# Nanobody variants against a Caldivirga DUF104 protein

The target was a DUF104 domain-containing protein from Caldivirga.

Target sequence: MLVVSVSYDKLRRVASSHPAYRLIEEGDRVEVLFYPPTEDSASSTSDFERDYSETVVRIIGVRRGDVVEFTEAFVERGNERRRLSLDELELWVNEIEWLA

Starting nanobody, numbered sequentially along the chain: QVQLQESGGGLVQAGGSLRLSCTTSGFTLVVYSMSWFRQAPGEEREFVGAIEWSDGRTYYADSVKGRFTISRDNAKNTFYLQMNSLKTEDTAVYYCAALGTKEDSPDVLSIYFYWGQGTQVTVSS

This is the structural model for those sequences.
């Protein structure tokens, strides 16, 4: 059984140390945002080069004590979005786990 | 998505070295991160290490730290796992996984994790 949760402390650490990731919290609701860098921006990236109309991966969950349980995720660009399958969500959660 | 190919596996004596490669086949992938995992028979899959595209930071499981090194070929979408001081405990099927996008532009439909079929590494005593 694959786990779709991550330690809250690990999640905070990823968000604080990896500029492509941001953490948004509102009550128990937690969102992790990943902003994929472009090939050109990999060599000279700055915050001003990001565009929220470009692609973002939004991973949505609920904090339950020391863990965040993720329930759904989307890949978004402007008004377009694709819901991630459970398999994709699990791989993303594993990615966050290893980045911490 | 099974679109990665591992290679370089084989039989090696304990104390030896082996280098695994992970590549895409038939397309160009913009990689944001690459991970190596391994699984021995009857065992759960174990994280080995990873490399992050943006700053090249690497991460390793305690069991391989100091012995294994992940690197990339800047000219190609090729990632390597250099395994030194191999132990019989390192015997497993090794898999790579990549977070990335196909083609030259970021496309909502092409942002995926990509996974390989694995390559067998056998370390004899």
């Amino acid at each position: 059984m694959l786990v779709v949760s991550v330690s809250y402390d690990k999640l905070r650490r990823v968000a604080s140390s990896h500029p492509a990731y941001r953490l948004i919290e509102e009550g128990d609701r937690v969102e992790v945002l990943f902003y994929p860098p472009t090939e050109d921006s990999a060599s000279s990236t700055s915050d001003f080069e990001r565009d929220y109309s470009e692609t973002v991966v939004r991973i949505i969950g609920v904090r339950r004590g020391d863990v965040v349980e993720f329930t759904e995720a989307f890949v978004e660009r402007g008004n377009e979005r694709r819901r991630l399958s459970l398999d994709e969500l699990e791989l993303w959660v594993n990615e966050i786990e290893w980045l911490a | 998505q099974v679109q990665l190919q591992e290679s370089g596996g084989g039989l090696v004596q304990a104390g030896g070295s082996l280098r695994l490669s992970c590549t895409t086949s038939g397309f160009t992938l913009v990689v944001y991160s690459m991970s190596w995992f391994r699984q021995a028979p009857g065992e759960e899959r174990e994280f080995v290490g990873a490399i992050e595209w943006s700053d090249g930071r690497t991460y390793y499981a305690d069991s391989v730290k100091g012995r294994f090194t992940i690197s990339r070929d800047n000219a190609k979408n090729t990632f390597y796992l250099q395994m030194n001081s191999l132990k019989t405990e390192d015997t497993a099927v090794y898999y790579c996984a990549a977070l990335g996008t196909k083609e030259d532009s970021p496309d909502v439909l092409s942002i995926y994790f990509y996974w390989g079929q694995g390559t067998q590494v056998t370390v004899s005593s």

All structures and binding effects described here were computed, not measured.

## CDR3 and the target's strands

The first mutant was V108P+I111L. Binder Val108 had rested against target Arg77, while Ile111 had touched target Pro36 and Val75 and made a backbone hydrogen bond to Arg82. The pair was predicted to be beneficial and became the working design. Pro108 still met Arg77, Leu111 kept only the backbone bond, and binder Leu109 gained contact with both target arginines. Proline restricts the backbone and may have steadied the loop, though the two edits' contributions were not separated.

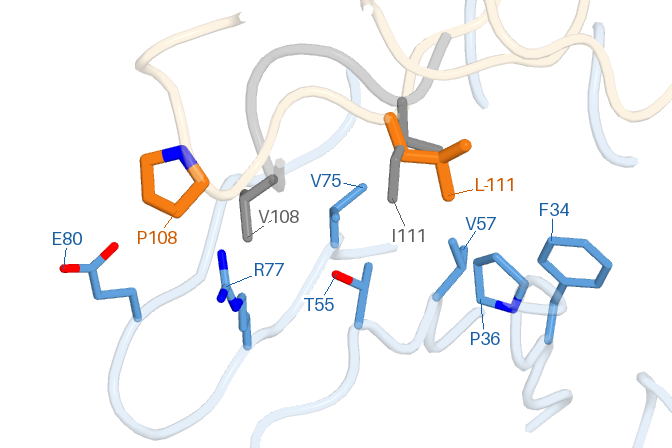
V108P+I111L near target Pro36, Val75 and Arg77, with old side chains gray, new ones orange and target residues blue. Throughout, dashed lines are the polar contacts of just the one model drawn; the text goes by what most predictions agree on, which may be fewer bonds.

## Around target Glu95

In S33D+E52P, binder Ser33 had hydrogen-bonded to target Glu95 and touched Trp98, and Glu52 had lain against target Leu99. Predicted binding was greatly reduced. The mutant could not be placed reliably on the target. An aspartate might repel Glu95 and a proline might distort CDR2, but neither idea could be checked.

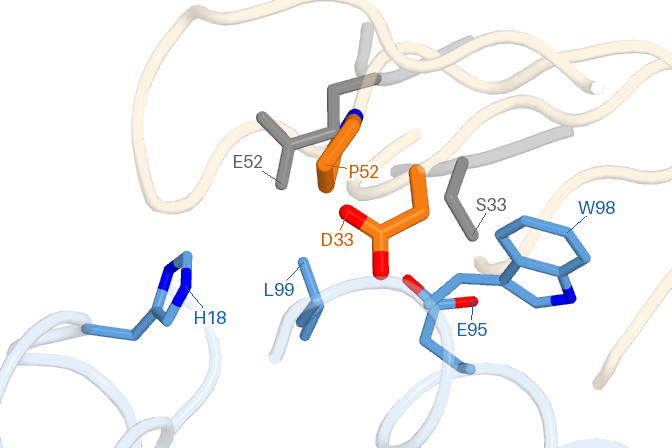
S33D+E52P with target His18, Glu95, Trp98 and Leu99.

E52P+L99F combined that proline with an edit at the binder's own Leu99, which had contacted target Phe34 and Trp92. It was predicted to weaken binding. Pro52 added contact with target Glu95 and Phe99 with target Val57, but the nanobody shifted and its Ala50 left target Trp98. Accommodating the new residues may have compromised the fit elsewhere.

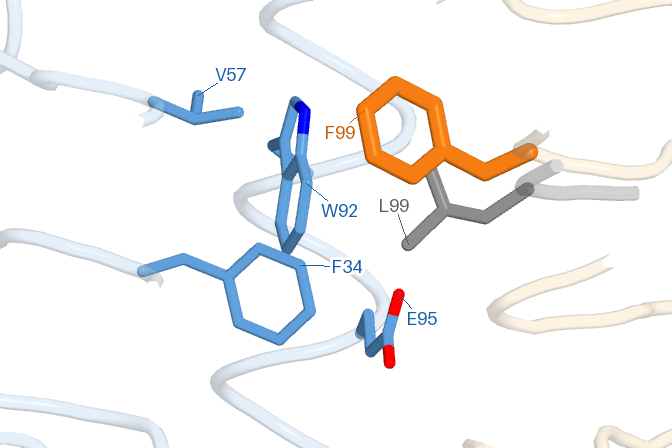
L99F among target Phe34, Val57, Trp92 and Glu95.

## The CDR1 edge

V30R replaced a binder valine that had no stable target contact in the working design. Predicted binding was improved, and the edit was kept. Arg30 found no lasting partner either, so the contacts did not explain the gain.

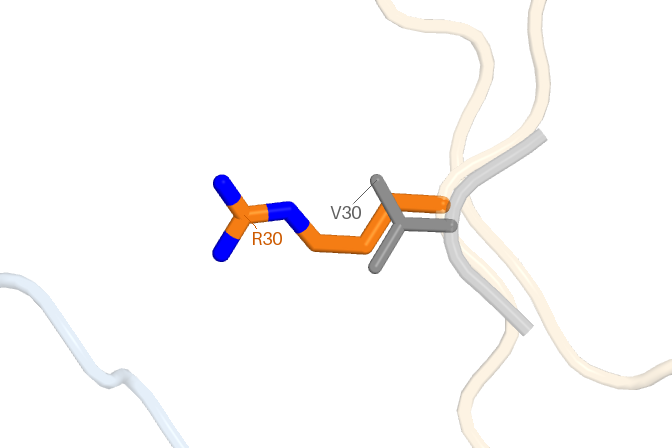
V30R, with no target residue near enough to show.

## Around target Trp92 and Trp98

I51V+L111F changed binder Ile51, which had only grazed target Trp98, and Leu111, whose backbone had bonded to target Arg82. The mutant came out far behind in the prediction. Val51 made no consistent contact, while Phe111 kept the bond and reached target Phe34, Pro36, Val57 and Trp92. The ring may have crowded this hydrophobic patch, although the CDR2 edit could also have contributed.

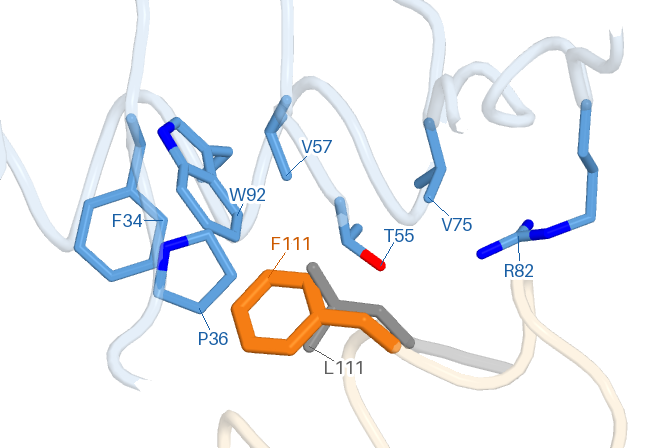
L111F beside target Phe34, Pro36, Val57 and Trp92.

S33L exchanged the binder serine that had bonded to target Glu95 and touched Trp98. It was predicted to be deleterious. Leu33 leaned on Glu95, binder Ser35 took up a hydrogen bond to it, and binder Ala50 lost Trp98. A larger, nonpolar side chain probably suited the space beside the carboxylate less well than a small hydroxyl.

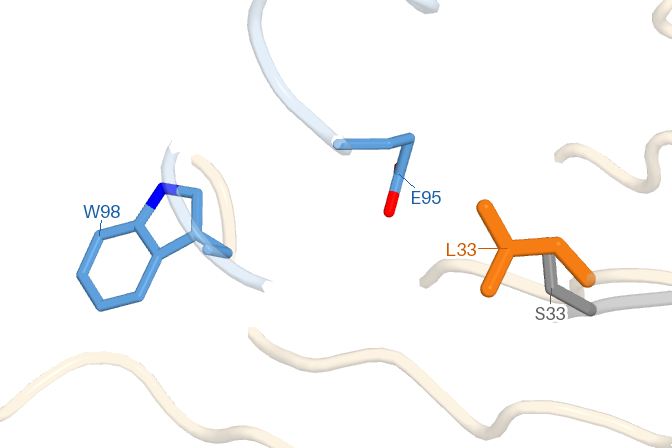
S33L next to target Glu95 and Trp98.

Y59N altered a CDR2 tyrosine that had lain against target Trp98 and Leu99. The edit was predicted to strengthen binding and joined the working design. Asn59 still touched Trp98 and also hydrogen-bonded to its backbone. Binder Glu52 gained contact with that tryptophan as Ser33 lost it. Backbone carbonyls near a helix's end often lack partners, which may explain the preference for a short amide here.

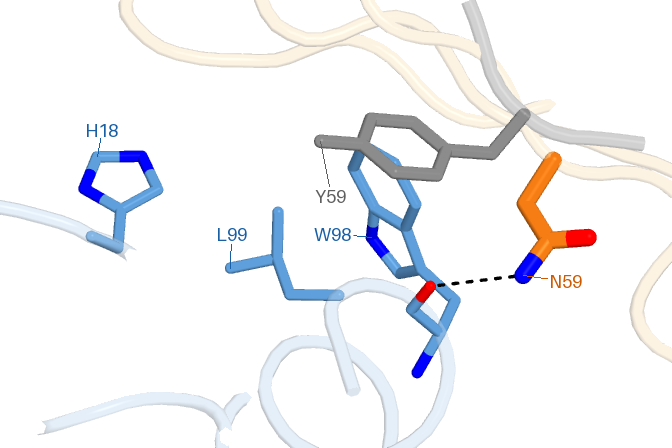
Y59N with target His18, Trp98 and Leu99.

## Target Arg82 and the C-terminal helix

In Y112R+F113Y, binder Tyr112 had touched and hydrogen-bonded to target Arg82, and Phe113 had sat on target Leu91 and Trp92. The pair was predicted to be strongly deleterious. Tyr113 kept those neighbours, but Arg112 put a positive charge beside Arg82 and lacked the hydrogen bond. Repulsion was a plausible cause, with a possible further cost from placing a hydroxyl among hydrophobic residues.

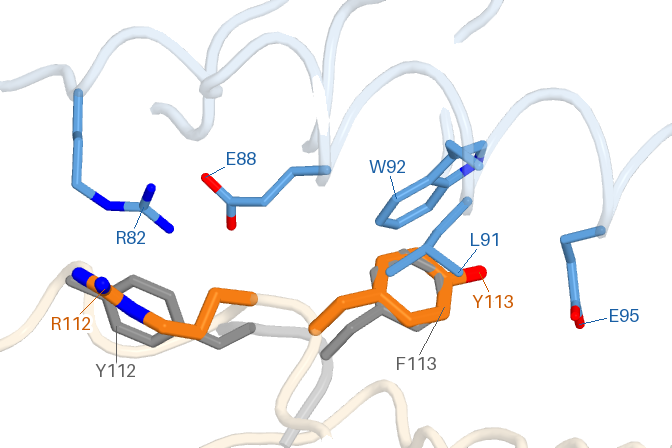
Y112R+F113Y facing target Arg82, Leu91 and Trp92.

N59Y+L111I restored two starting residues. Binder Asn59 had bonded to the backbone of target Trp98, and Leu111 by now touched target Pro36 and Val57 besides bonding to Arg82. Predicted binding was reduced. Tyr59 traded its hydrogen bond for contact with target Leu99, Ile111 added target Thr55, and binder Tyr112 lost its bond to Arg82. The extra packing apparently did not repay the lost polar interactions.

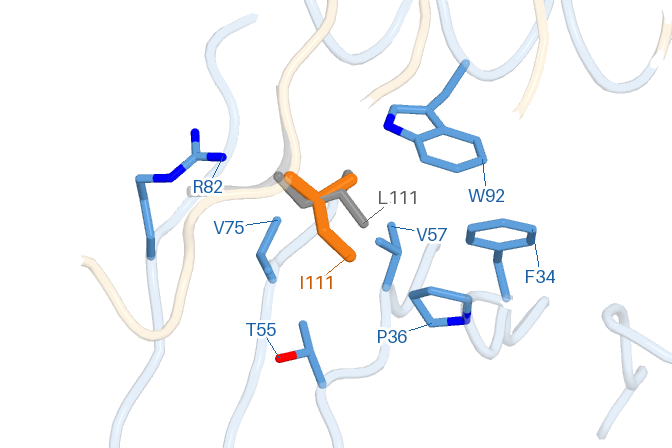
L111I near target Pro36, Thr55, Val57 and Arg82.

L99K put a charge where binder Leu99 had met target Phe34 and Trp92. It was predicted to weaken binding substantially. Lys99 retained both contacts, hydrogen-bonded to target Tyr21 and formed a salt bridge with Glu95, and the nanobody moved on the target. Stripping water from a charge between aromatic rings may have cost more than the new bonds returned.

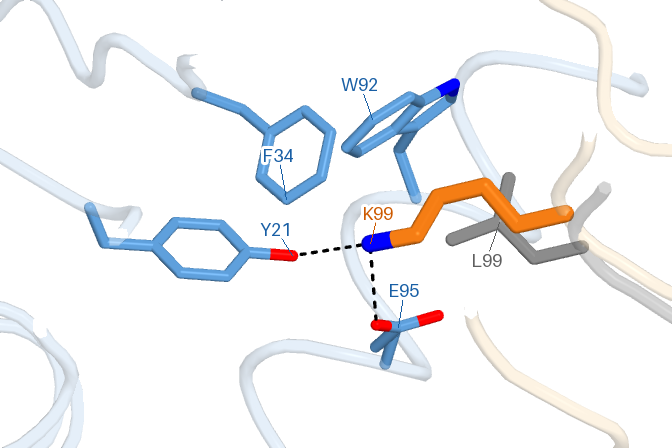
L99K amid target Tyr21, Phe34, Trp92 and Glu95.

## Along the CDR3 loop

K102D reversed the charge of binder Lys102, which had no persistent contact with the target. This mutant came out ahead in the prediction and was carried forward. Asp102 had no steady partner either. Elsewhere, binder Arg30 gained target Thr38, while binder Phe37 and Leu99 lost target Asn94 and Phe34, respectively. These changes offered no clear explanation.

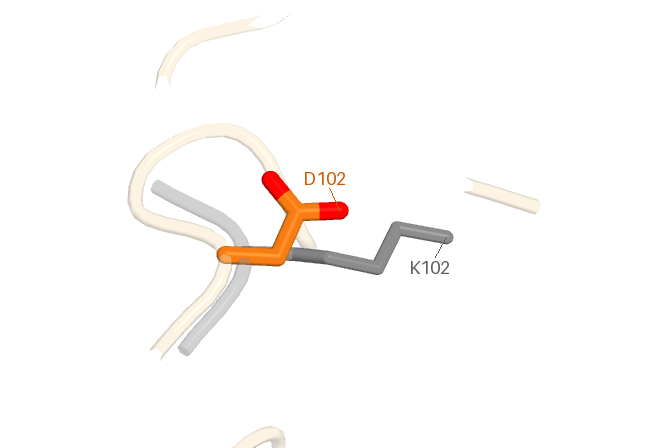
K102D, with no target residue within drawing range.

F113V shortened the binder side chain that spanned target Leu91, Trp92 and Glu95. Predicted binding was sharply reduced. Val113 kept Leu91 and gained contact and a backbone hydrogen bond with target Glu88, but no longer reached the other two. Binder Glu52 also lost its hydrogen bond to target His18. Valine probably could not cover the helix as the flat ring had.

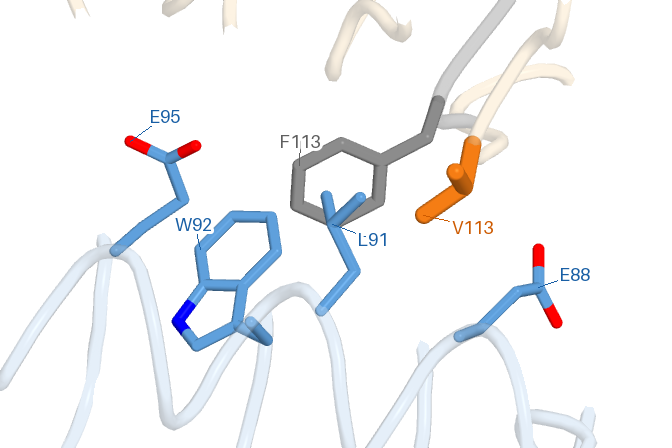
F113V against target Glu88, Leu91, Trp92 and Glu95.

L111W enlarged binder Leu111, then nestled against target Phe34, Pro36 and Val57. The edit was predicted to be highly deleterious. Trp111 kept the backbone bond to target Arg82 but exchanged Val57 for Val75. Binder Tyr32 lost Phe34 and binder Tyr112 lost its bond to Arg82, suggesting that the bulky indole disturbed neighbouring interactions.

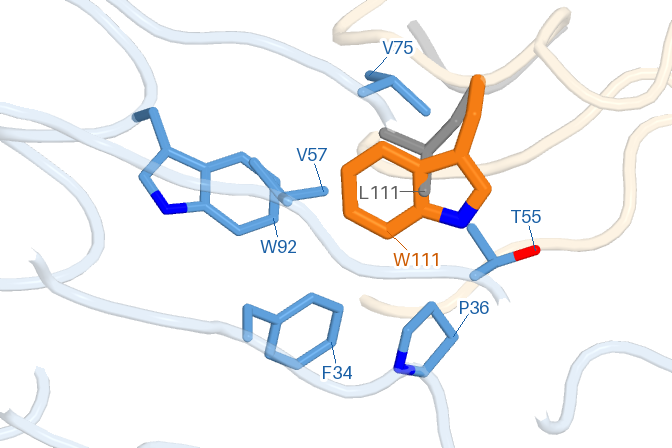
L111W with target Phe34, Pro36, Val57 and Val75.

F113L substituted an aliphatic side chain for the binder's ring on target Leu91, Trp92 and Glu95. It fell far behind the working design in the prediction. No dependable binding arrangement emerged, leaving no contacts to interpret. Together with the valine result, this suggested that the site needed phenylalanine's shape as well as its hydrophobicity.

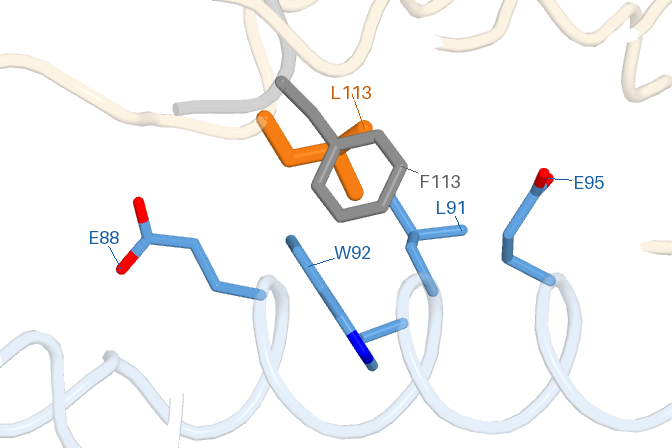
L113 after the F113L edit, with target Leu91, Trp92 and Glu95.

## Polar partners on the target

S33R placed a long, positive side chain where binder Ser33 had hydrogen-bonded to target Glu95. It was predicted to weaken binding greatly. Arg33 made a salt bridge with Glu95 and a hydrogen bond to target Tyr21, but binder Arg30, Tyr32 and Phe47 lost target Thr38, Phe34 and Asn94, respectively. As with leucine here, size seemed to be the difficulty, even with a complementary charge.

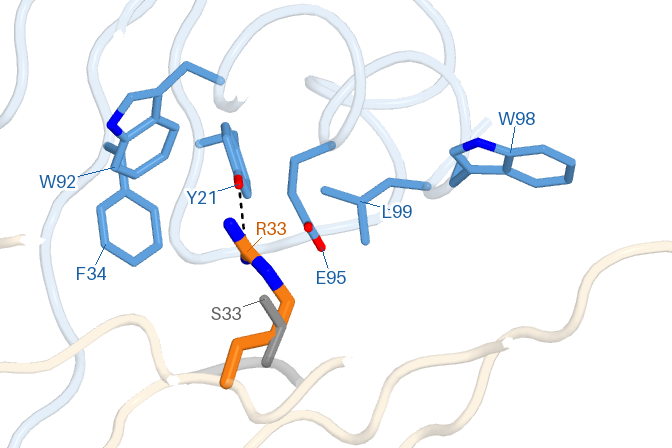
S33R near target Tyr21, Phe34 and Glu95.

Y112M replaced the binder tyrosine that lay along target Arg82 and hydrogen-bonded to it. The mutant came out behind in the prediction. Met112 merely brushed target Arg82 and Glu88. Having neither ring nor hydroxyl, it probably could not hold the arginine as tyrosine had.

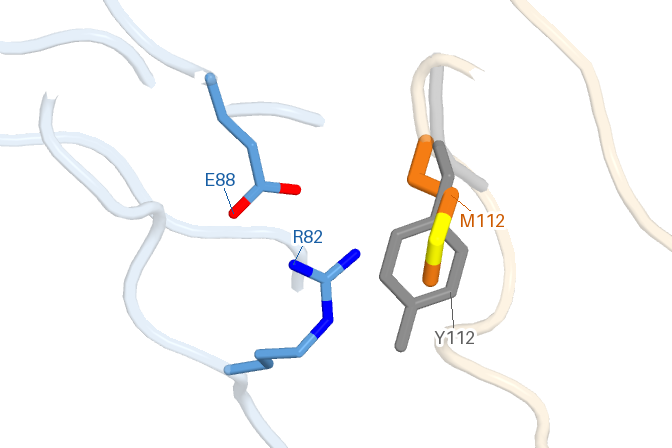
Y112M beside target Arg82 and Glu88.

N59Y+D107S changed binder Asn59, the partner of target Trp98's backbone, and Asp107, which had no regular target contact. Predicted binding was much reduced. Tyr59 touched target Trp98 and Leu99 without the hydrogen bond, and binder Arg57 lost its bond to that leucine's backbone. Those losses probably mattered. Ser107 made no stable contact, but an indirect effect on CDR3 remained possible.

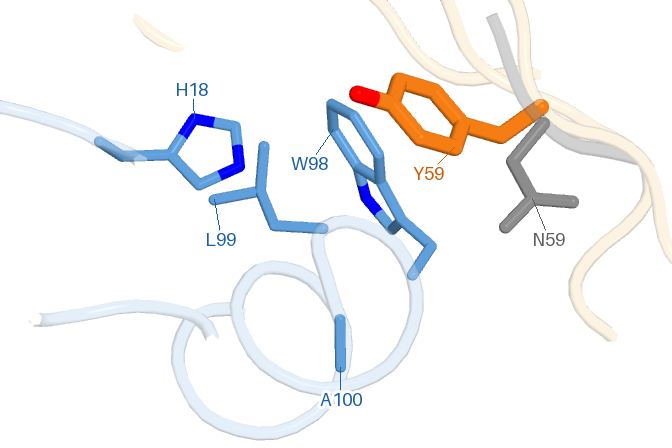
N59Y by target His18, Trp98, Leu99 and Ala100.

## Across the target's helix and strands

In S33N+P108E, binder Ser33 had bonded to target Glu95, and Pro108 had skimmed target Thr55, Arg77 and Glu80. The combination was predicted to be severely deleterious. Its placement on the target was too uncertain to assign contacts. Added bulk at position 33, a looser CDR3, or both could have been responsible.

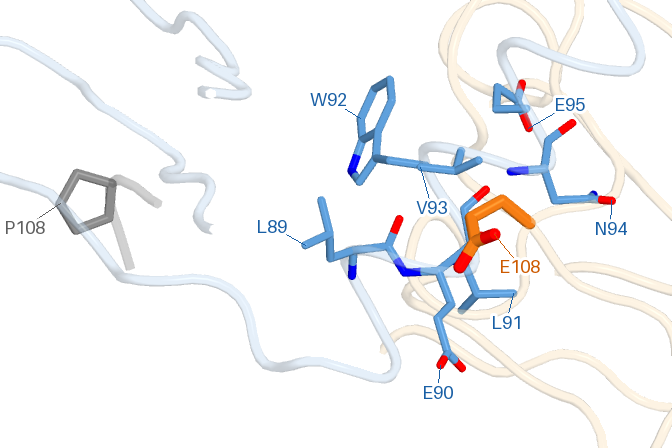
P108E, with the mutant overlaid on the working design's pose and target residues Leu89 through Glu95 shown.

L111F, this time alone, replaced the binder leucine touching target Phe34, Pro36 and Val57. It came out far behind in the prediction. Phe111 kept these contacts and the backbone bond to target Arg82, and added Val75 and Trp92. However, binder Tyr32 lost Phe34, and binder Arg57 and Tyr112 lost their hydrogen bonds to the target. As with tryptophan, a ring here seemed to fit at the expense of other residues.

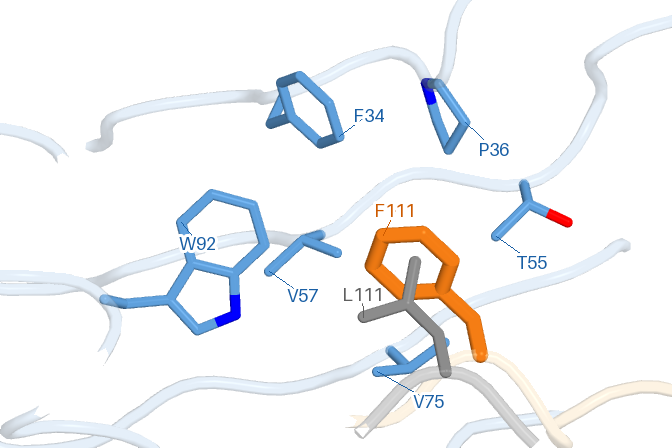
L111F among target Phe34, Pro36, Val57, Val75 and Trp92.

## The whole interface

The best design carried V30R+Y59N+K102D+V108P+I111L. It came out far ahead of the start in the prediction, with a confidently modelled interface in which binder Arg30 formed a salt bridge with target Glu39.

Final sequence: QVQLQESGGGLVQAGGSLRLSCTTSGFTLRVYSMSWFRQAPGEEREFVGAIEWSDGRTNYADSVKGRFTISRDNAKNTFYLQMNSLKTEDTAVYYCAALGTDEDSPDPLSLYFYWGQGTQVTVSS

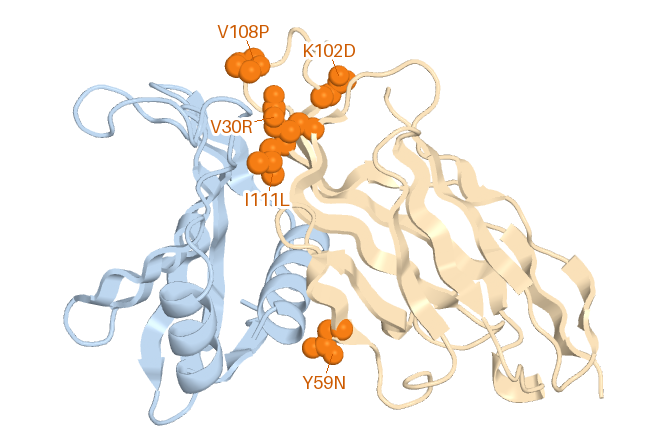
The final complex, with the target pale blue, the binder pale orange and side chains that differ from the start as orange spheres.

In CDR3, the predictions favored closely fitted side chains: Phe113 across target Leu91, Trp92 and Glu95, Tyr112 bonded to target Arg82, and binder Leu99 against target Trp92. Leucine suited position 111 on the target's Phe34, Pro36 and Val57 patch. Binder Leu109 lay along the target's strands and, like Leu111, made a backbone bond to Arg82.

Elsewhere, they favored compact polar residues, with binder Ser33 at target Glu95 and binder Asn59 at the backbone of target Trp98. Binder Arg30 and Asp102 were preferred for less certain reasons, and Pro108 was favored in combination with Leu111.

The changes to avoid, by these predictions, were aromatic bulk at binder position 111, larger residues at 33, lysine at 99, and replacement of Tyr112 or Phe113. Extra contacts, even salt bridges, were no assurance of better predicted binding when the surrounding fit was disturbed.